# Nanobody variants against LYR motif-containing protein 2

Our target is LYR motif-containing protein 2, from birds.

Target sequence: MAASRLPPSTLTLRQFLRRQQVLQLYRRILRALRDVPAEADRRHLQQWAREEFRRNKDATEEDAIRMMITQGHMQLRELQKALKLAKS

Starting nanobody, numbered sequentially along the chain: QLQLQESGPGLVKPSETLSLTCTVSGGSVNSVVAYWGWIRQPPGKGLEWIGHINWGGNTKYEPSLENRVTISVDTSKNQFSLKLSSVTAADTAVYYCARKLVLLRAKHRGQGTLVTVSS

A model of the two together, with the target as the first chain:
């Protein structure tokens, strides 16, 4: 009864490494978000981060993946700056 | 649910200071992950970014307006404000306050208020 299913695409080594970079970046963002003081802000940003990861976890287009990694690092830096100022 | 409401005089005389306040409800101006900003739309033109302020009081302004603009926060009233000095007819526009959270691309914008600069 199962329709014939093609096996999932095999990731190249480069695609696999890029995917691991994305996963690491997502985890770093979630970890930093633990330090957001206001619970409502923390929940909102964590929900966004989980949805962003879910949307992008299976990306295979190399230029798109590279863009996501660059933008994500900039976003993490911005978040870290905001959290550092709150602790001052 | 976040709501932003602009308030202030709708008519300002040339050379005087335009002063607007944005009242925030459903959120806090003290949010360490928020930027609070002002945008305007002159008649028949596109949206122009004026500037923003973050929790730490750091401001960034549109370079062409930098000498005339001040954005500030009043945490006791949960408000932030815009002052634009030495106005001319070119400053006539619909003014919007807005919030941007870090990480998010989209801004939450108020309904806007028309300010006319006229003799």
């Amino acid at each position: 009864m199962a329709a014939s299913r093609l096996p999932p695409s095999t990731l190249t080594l480069r695609q696999f490494l890029r995917r691991q970079q994305v996963l690491q970046l997502y985890r770093r963002i979630l970890r930093a978000l633990r330090d957001v003081p206001a619970e409502a802000d923390r929940r909102h940003l964590q929900q966004w981060a989980r949805e962003e990861f879910r949307r992008n976890k299976d990306a295979t287009e190399e230029d798109a993946i590279r863009m996501m990694i660059t933008q994500g690092h900039m976003q993490l830096r911005e978040l870290q700056k905001a959290l550092k100022l709150a602790k001052s | 649910q976040l709501q932003l409401q602009e308030s202030g005089p709708g008519l300002v005389k040339p050379s005087e200071t335009l002063s607007l306040t944005c009242t925030v409800s459903g959120g806090s101006v003290n949010s360490v992950v928020a930027y609070w900003g002002w945008i305007r739309q002159p008649p028949g033109k596109g949206l122009e970014w004026i500037g923003h302020i973050n929790w730490g009081g750091n401001t960034k302004y549109e370079p062409s307006l930098e000498n005339r603009v001040t954005i500030s926060v009043d945490t006791s009233k949960n408000q932030f404000s815009l002052k634009l000095s030495s106005v001319t007819a070119a400053d006539t526009a619909v003014y919007y306050c807005a919030r941007k959270l870090v990480l998010l691309r989209a801004k939450h914008r108020g309904q806007g208020t028309l300010v006319t600069v006229s003799s």

Nobody has measured binding here; every structure and outcome we discuss is a computed prediction.

## CDR3 and CDR1 against the target helices

We begin in the binder's CDR3 with Leu103Met. The leucine rests against target Leu33, Leu45, Trp48 and Gln75, and its backbone hydrogen-bonds to Gln75. This swap increases the binder's predicted affinity for the target.

Methionine keeps Trp48 and Gln75, trades Leu33 and Leu45 for Ile29 and Leu79, and adds a backbone hydrogen bond to target Glu78. Nearby, binder Lys100 gains a salt bridge to Glu78, and binder Val102 reaches Leu79. A flexible, unbranched side chain probably lets the loop settle more snugly between the helices. This variant becomes the current lead.

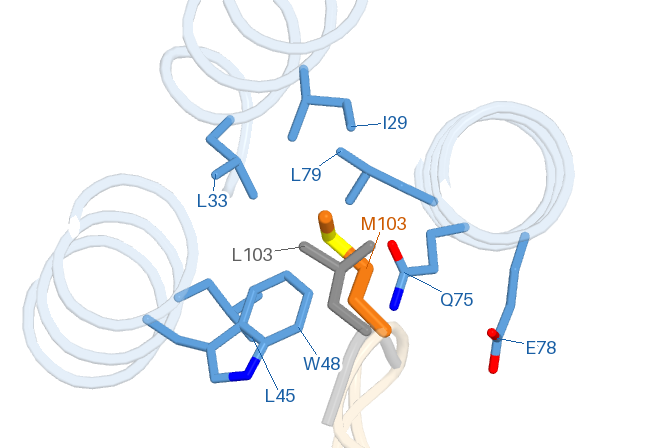
Leu103Met, with the old side chain in gray, the new one in orange, and target residues including Ile29, Trp48, Gln75 and Leu79 in blue. Throughout, dashed lines are the polar contacts of just the one model drawn; the text goes by what most predictions agree on, which may be fewer bonds.

Now take Ser31Tyr + Lys100His. In CDR1, Ser31 hydrogen-bonds to target Asp41, while Lys100 makes that salt bridge to Glu78. The pair is predicted to leave the binder far less able to bind. No reliable placement emerges, so we cannot read new contacts. Either swap could disrupt a polar interaction, and we cannot divide the blame.

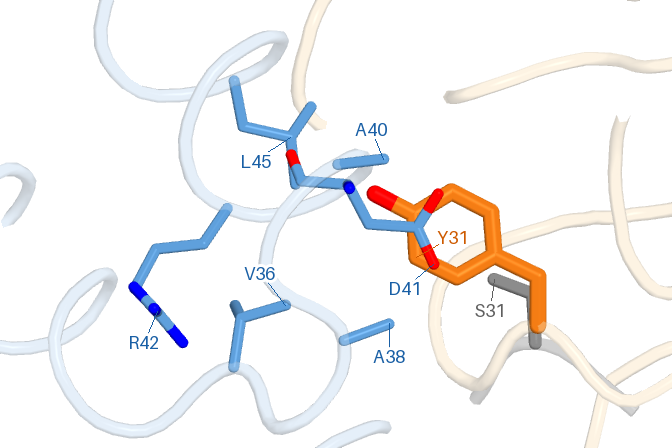
Ser31Tyr laid onto the earlier design's pose, near target Val36, Asp41, Arg42 and Leu45.

Back in CDR3, Leu101Phe replaces a leucine lying against target His44 and Leu45. Next to the current lead, this variant is expected to bind better. Phenylalanine holds those contacts and extends to target Asp41, so its broad, flat ring seems to cover this stretch of helix more fully. We carry Phe101 forward alongside Met103.

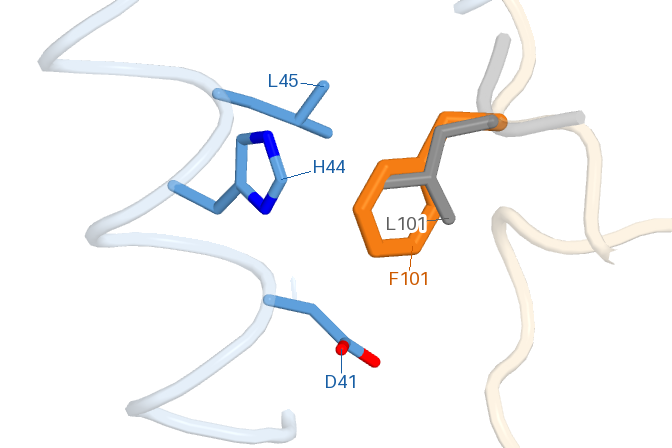
Leu101Phe beside target Asp41, His44 and Leu45.

Val33Trp puts an aromatic ring in CDR1, where the valine nestles among target Val36, Asp41 and Leu45. In models of the complex, this variant binds much less favorably than the current lead. Its position on the target becomes uncertain. The likely trouble is size, since a space that suits valine may have no room for an indole.

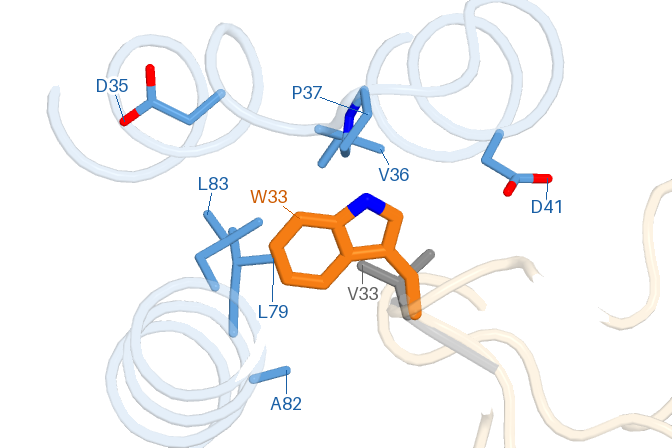
Val33Trp overlaid on the earlier design's pose, with target residues including Val36, Pro37, Asp41 and Ala82.

## Around target Asp41 and His44

Arg99Lys exchanges one positive side chain for another in CDR3, where the arginine only grazes target His44. Our calculations indicate that the swap disfavors complex formation.

Lysine makes a salt bridge to target Asp41, while binder Val102 gains target Ala82 and Met103 gains target Leu45. But binder Val33 loses Leu45, and Val102 comes away from Glu78 and Leu79. A new salt bridge apparently need not repay the packing disturbed around it. We keep arginine.

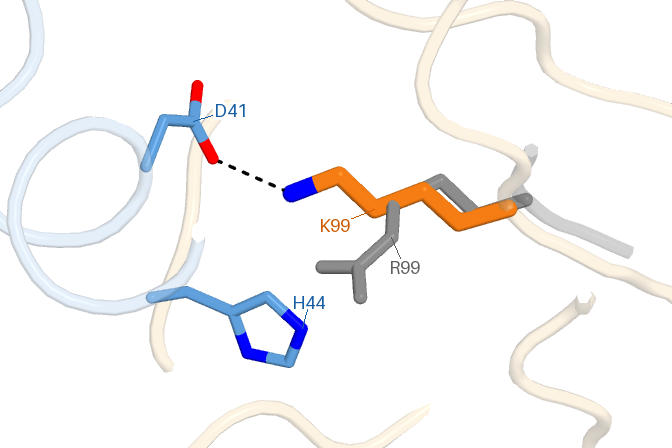
Arg99Lys with target Asp41 and His44.

With Ser31Lys, a positive charge replaces the CDR1 hydroxyl that hydrogen-bonds to target Asp41. The change sharply decreases the binder's computed affinity. There is no dependable structure of the complex to inspect. Although lysine complements aspartate in charge, it may simply be too long for a site that serine fits at close range.

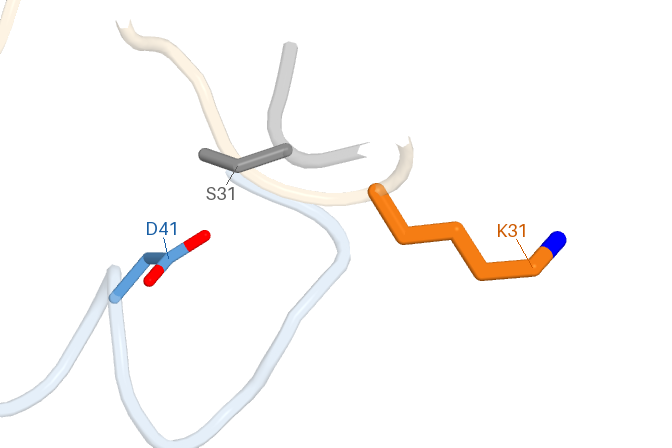
Ser31Lys placed on the earlier design's pose, beside target Asp41.

Arg99Asp reverses the charge of the CDR3 residue that brushes target His44. We expect this variant to be far less able to bind, and the prediction cannot place it with confidence. Repulsion from target Asp41 is plausible. Since lysine also falls short, arginine's shape probably matters along with its charge.

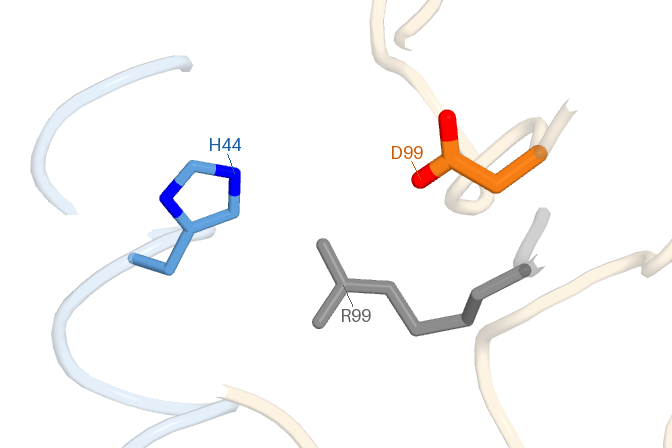
Arg99Asp near target His44.

## The helical surface from Leu45 to Leu79

Consider Met103Phe. In the current lead, this CDR3 methionine touches target Trp48, Gln75 and Leu79, with backbone hydrogen bonds to Gln75 and Glu78. Next to that lead, the variant is predicted to bind far worse.

The ring retains that packing and adds target Leu45, but the backbone bond to Glu78 disappears. Binder Val33 also loses Leu45, and Val102 loses Glu78 and Leu79. The rigid ring seems to fit at its neighbors' expense.

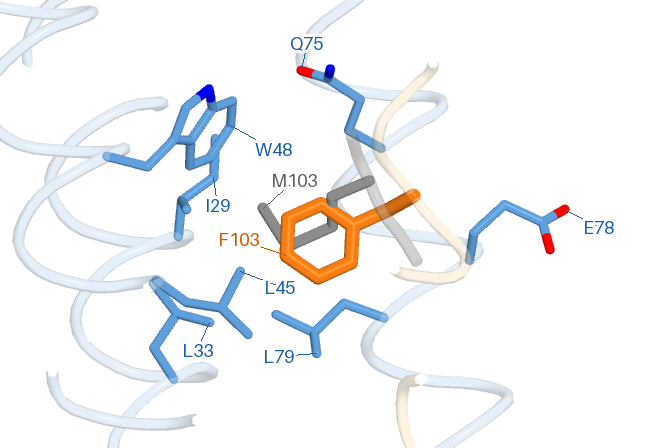
Met103Phe among target residues including Leu45, Trp48, Gln75, Glu78 and Leu79.

Tyr35Arg + Phe101Glu introduces charges in two loops. Tyr35, in CDR1, just skims target Glu78, while Phe101 covers Asp41, His44 and Leu45. In the modelled complex, this variant binds much less favorably than the current lead.

Arg35 forms a salt bridge to Glu78, and Glu101 hydrogen-bonds to His44. However, Glu101 also brings its negative charge close to Asp41. That repulsion and the missing ring may outweigh the gains, though neither swap is tested alone.

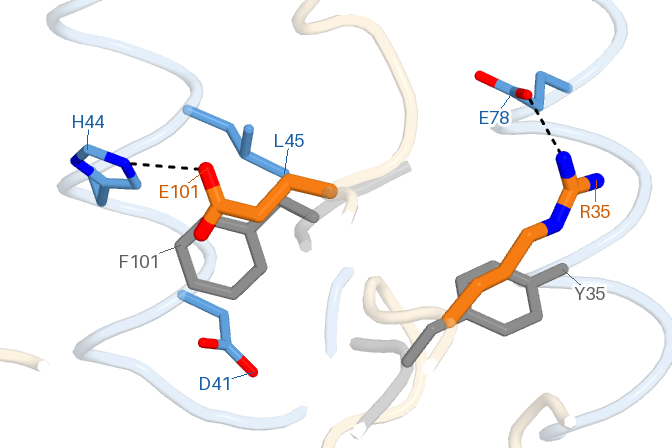
Tyr35Arg + Phe101Glu with target Asp41, His44, Leu45 and Glu78.

Met103Thr puts a short, branched, more polar residue where methionine meets target Trp48, Gln75 and Leu79. Our calculations indicate that this strongly disfavors complex formation, and they offer no trustworthy arrangement of the partners. Threonine probably cannot reach far enough to fill the largely nonpolar space between the helices.

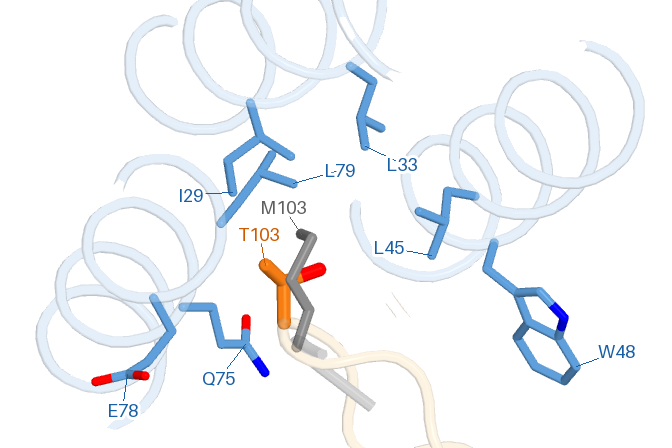
Met103Thr with target residues including Ile29, Trp48, Gln75 and Leu79.

One step back along CDR3, Val102Asn replaces a valine that sits against target Glu78 and Leu79. The swap greatly decreases predicted affinity, leaving the binding geometry unresolved. The two side chains are similar in size, which points toward polarity: burying an amide is costly unless it finds hydrogen-bond partners.

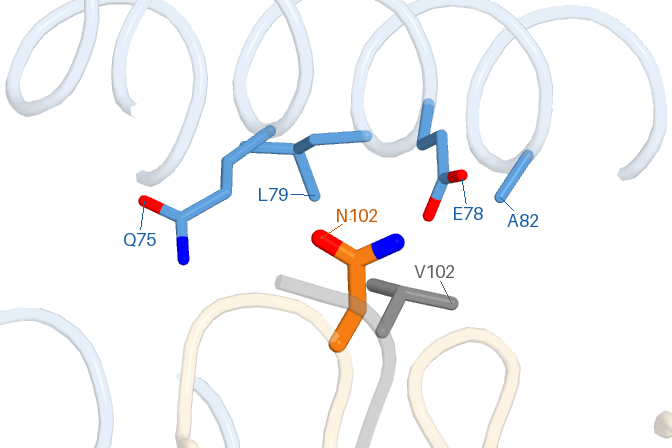
Val102Asn beside target Gln75, Glu78, Leu79 and Ala82.

Arg99Thr + Phe101Tyr changes both the arginine at the edge of target His44 and the ring over Asp41, His44 and Leu45. Together, these CDR3 swaps are predicted to leave the binder much less able to bind.

The binder shifts on the target. Thr99 has no lasting contact, and Tyr101 only brushes target Glu78. Tyrosine's hydroxyl may be awkward at the old site, or the loop may need arginine's support; this pair cannot tell us which.

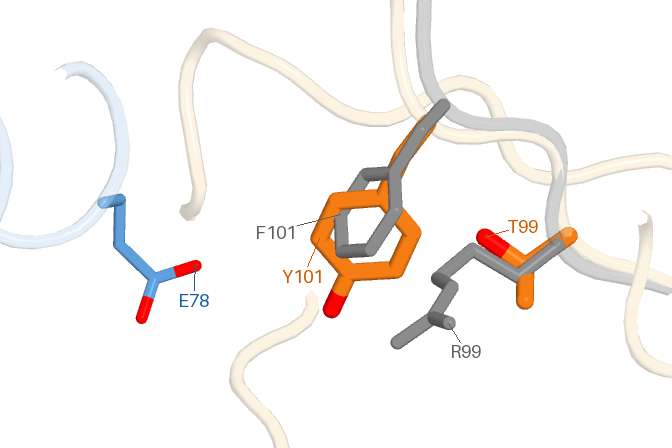
Arg99Thr + Phe101Tyr and target Glu78, with the old binder laid onto the new pose.

Phe101Asn changes that ring alone, offering a small amide to target Asp41, His44 and Leu45. Compared with the current lead, the variant is expected to bind far worse. We get no credible placement, but the result fits the earlier preference for phenylalanine over leucine: this position appears to reward broad nonpolar coverage.

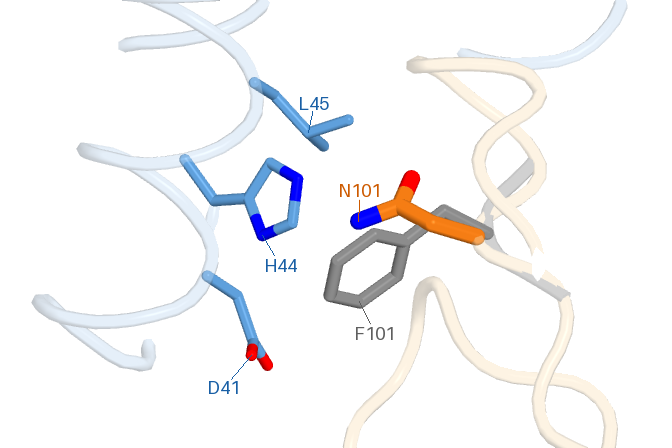
Phe101Asn overlaid on the earlier design's pose, against target Asp41, His44 and Leu45.

## The flanking loops and the Trp48 patch

Ser31Asp puts a short acidic residue at the CDR1 position that hydrogen-bonds to target Asp41. In models of the complex, it binds much less favorably than the current lead, with no well-defined orientation. Neighboring carboxylates would be expected to repel. Taken with the lysine result, this suggests a site for something small and neutral.

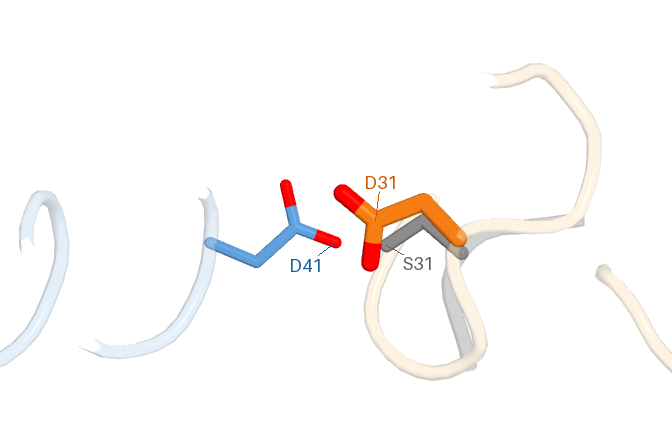
Ser31Asp laid onto the earlier design's pose, next to target Asp41.

Leu104Phe enlarges a CDR3 residue that, in the current lead, leans on target Leu45 and Trp48. By our calculations, the swap strongly disfavors complex formation. The structure is too uncertain to assign contacts. Both side chains are hydrophobic, so the ring's bulk or shape is the likelier problem.

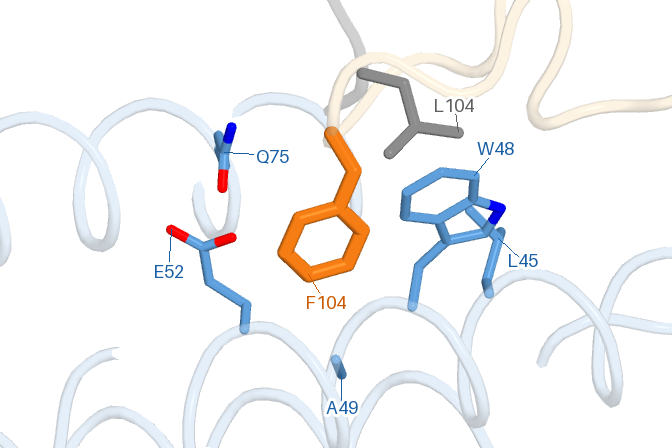
Leu104Phe with target Leu45, Trp48, Ala49, Glu52 and Gln75.

Trp55Met + Leu104Tyr brings in CDR2, where Trp55 lies against target Leu85 and Ala86, and again replaces the leucine beside Leu45 and Trp48. The combination greatly lowers computed affinity, and no convincing complex emerges. Tyrosine may crowd position 104, as phenylalanine seems to, so we cannot say what losing the tryptophan costs by itself.

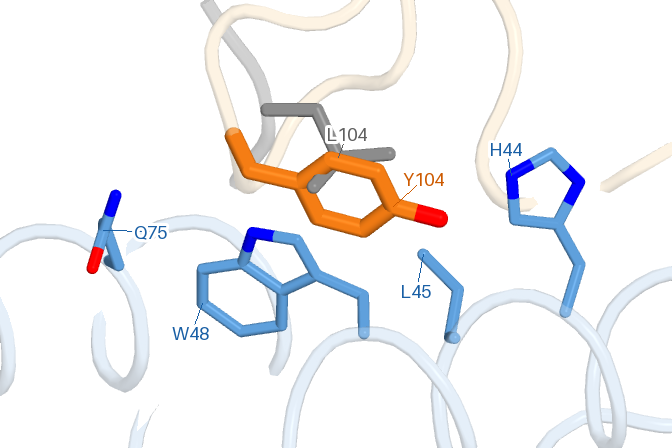
Leu104Tyr placed on the earlier design's pose, near target His44, Leu45, Trp48 and Gln75.

Gly56Lys + Leu104Ile involves the same two loops. Gly56 makes no consistent contact with the target, while Leu104 touches Leu45 and Trp48. This variant is predicted to leave the binder better able to bind.

Lys56 lies along target Leu85 and hydrogen-bonds to Ser88 at the end of the target chain. Ile104 keeps the leucine's partners. The added reach of CDR2 is a plausible explanation, but isoleucine could also fit better, and neither is isolated. Both swaps join the current lead.

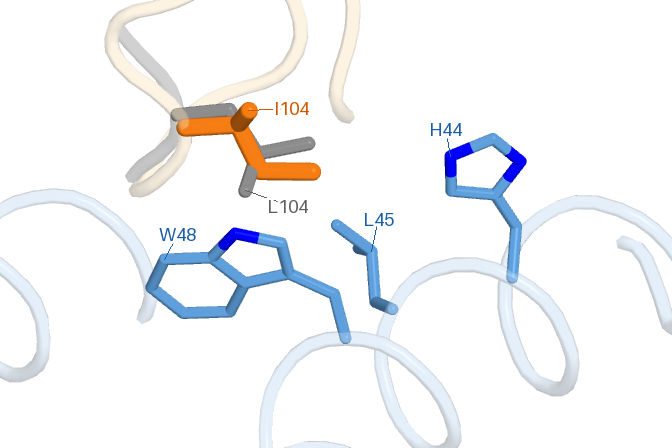
Leu104Ile beside target His44, Leu45 and Trp48.

On this background we revisit Met103Phe. Here methionine contacts target Ile29, Trp48, Gln75 and Leu79, with backbone hydrogen bonds to Gln75 and Glu78. Next to the current lead, the variant is predicted to bind far worse.

Phenylalanine picks up target Leu33 and Leu45 but gives up Ile29 and the backbone bond to Glu78. Binder Val33 loses Leu45, and Lys56 lets go of Leu85 and Ser88. In both backgrounds, then, the ring appears to unsettle contacts beyond its own site. Methionine stays.

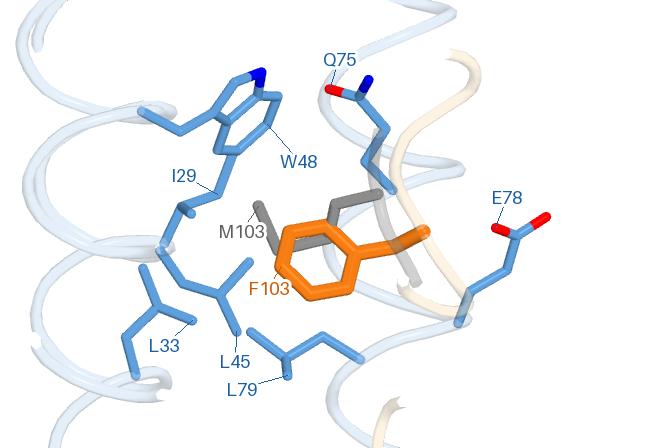
Met103Phe among target residues including Ile29, Leu33, Leu45, Trp48 and Glu78.

## The interface as a whole

The top-ranked design in this series carries Gly56Lys + Leu101Phe + Leu103Met + Leu104Ile. It is predicted to bind far better than the starting nanobody, and its interface is modelled with confidence.

Final sequence: QLQLQESGPGLVKPSETLSLTCTVSGGSVNSVVAYWGWIRQPPGKGLEWIGHINWKGNTKYEPSLENRVTISVDTSKNQFSLKLSSVTAADTAVYYCARKFVMIRAKHRGQGTLVTVSS

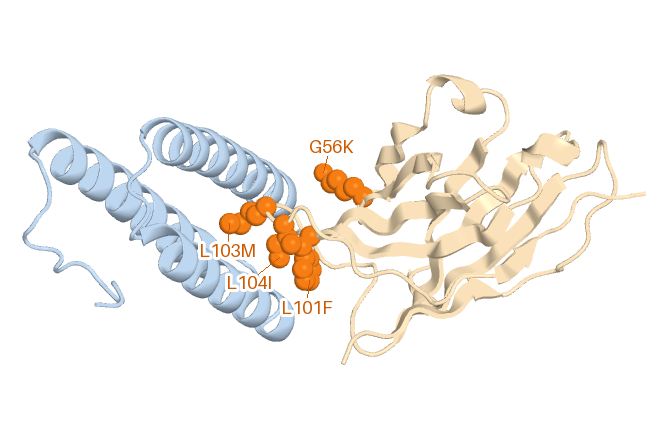
The whole final complex, with the target in pale blue, the binder in pale orange, and side chains that differ from the start as orange spheres.

So what does this target want? The predictions favor a hydrophobic CDR3 shaped closely to its helices. That means phenylalanine at binder position 101 over target His44 and Leu45, valine at 102 against Glu78 and Leu79, and a branched aliphatic residue at 104 beside Trp48. At 103 they favor long, flexible methionine, which reaches between the helices while the backbone bonds to Gln75 and Glu78.

Around that core, the favored binder keeps small, neutral Ser31 at target Asp41, compact valines at 32 and 33, and Lys100 paired with target Glu78. Arg99 is preferred too, although its slight contact does not explain why. In CDR2, Trp55 and Lys56 cover the target's C-terminal end, with their separate contributions untested.

The predictions argue against aromatic bulk at binder positions 33, 103 and 104, polar replacements at 101 through 103, either charge at 31, and acidic residues near target Asp41. Above all, they favor swaps that add contact while leaving the neighboring packing intact.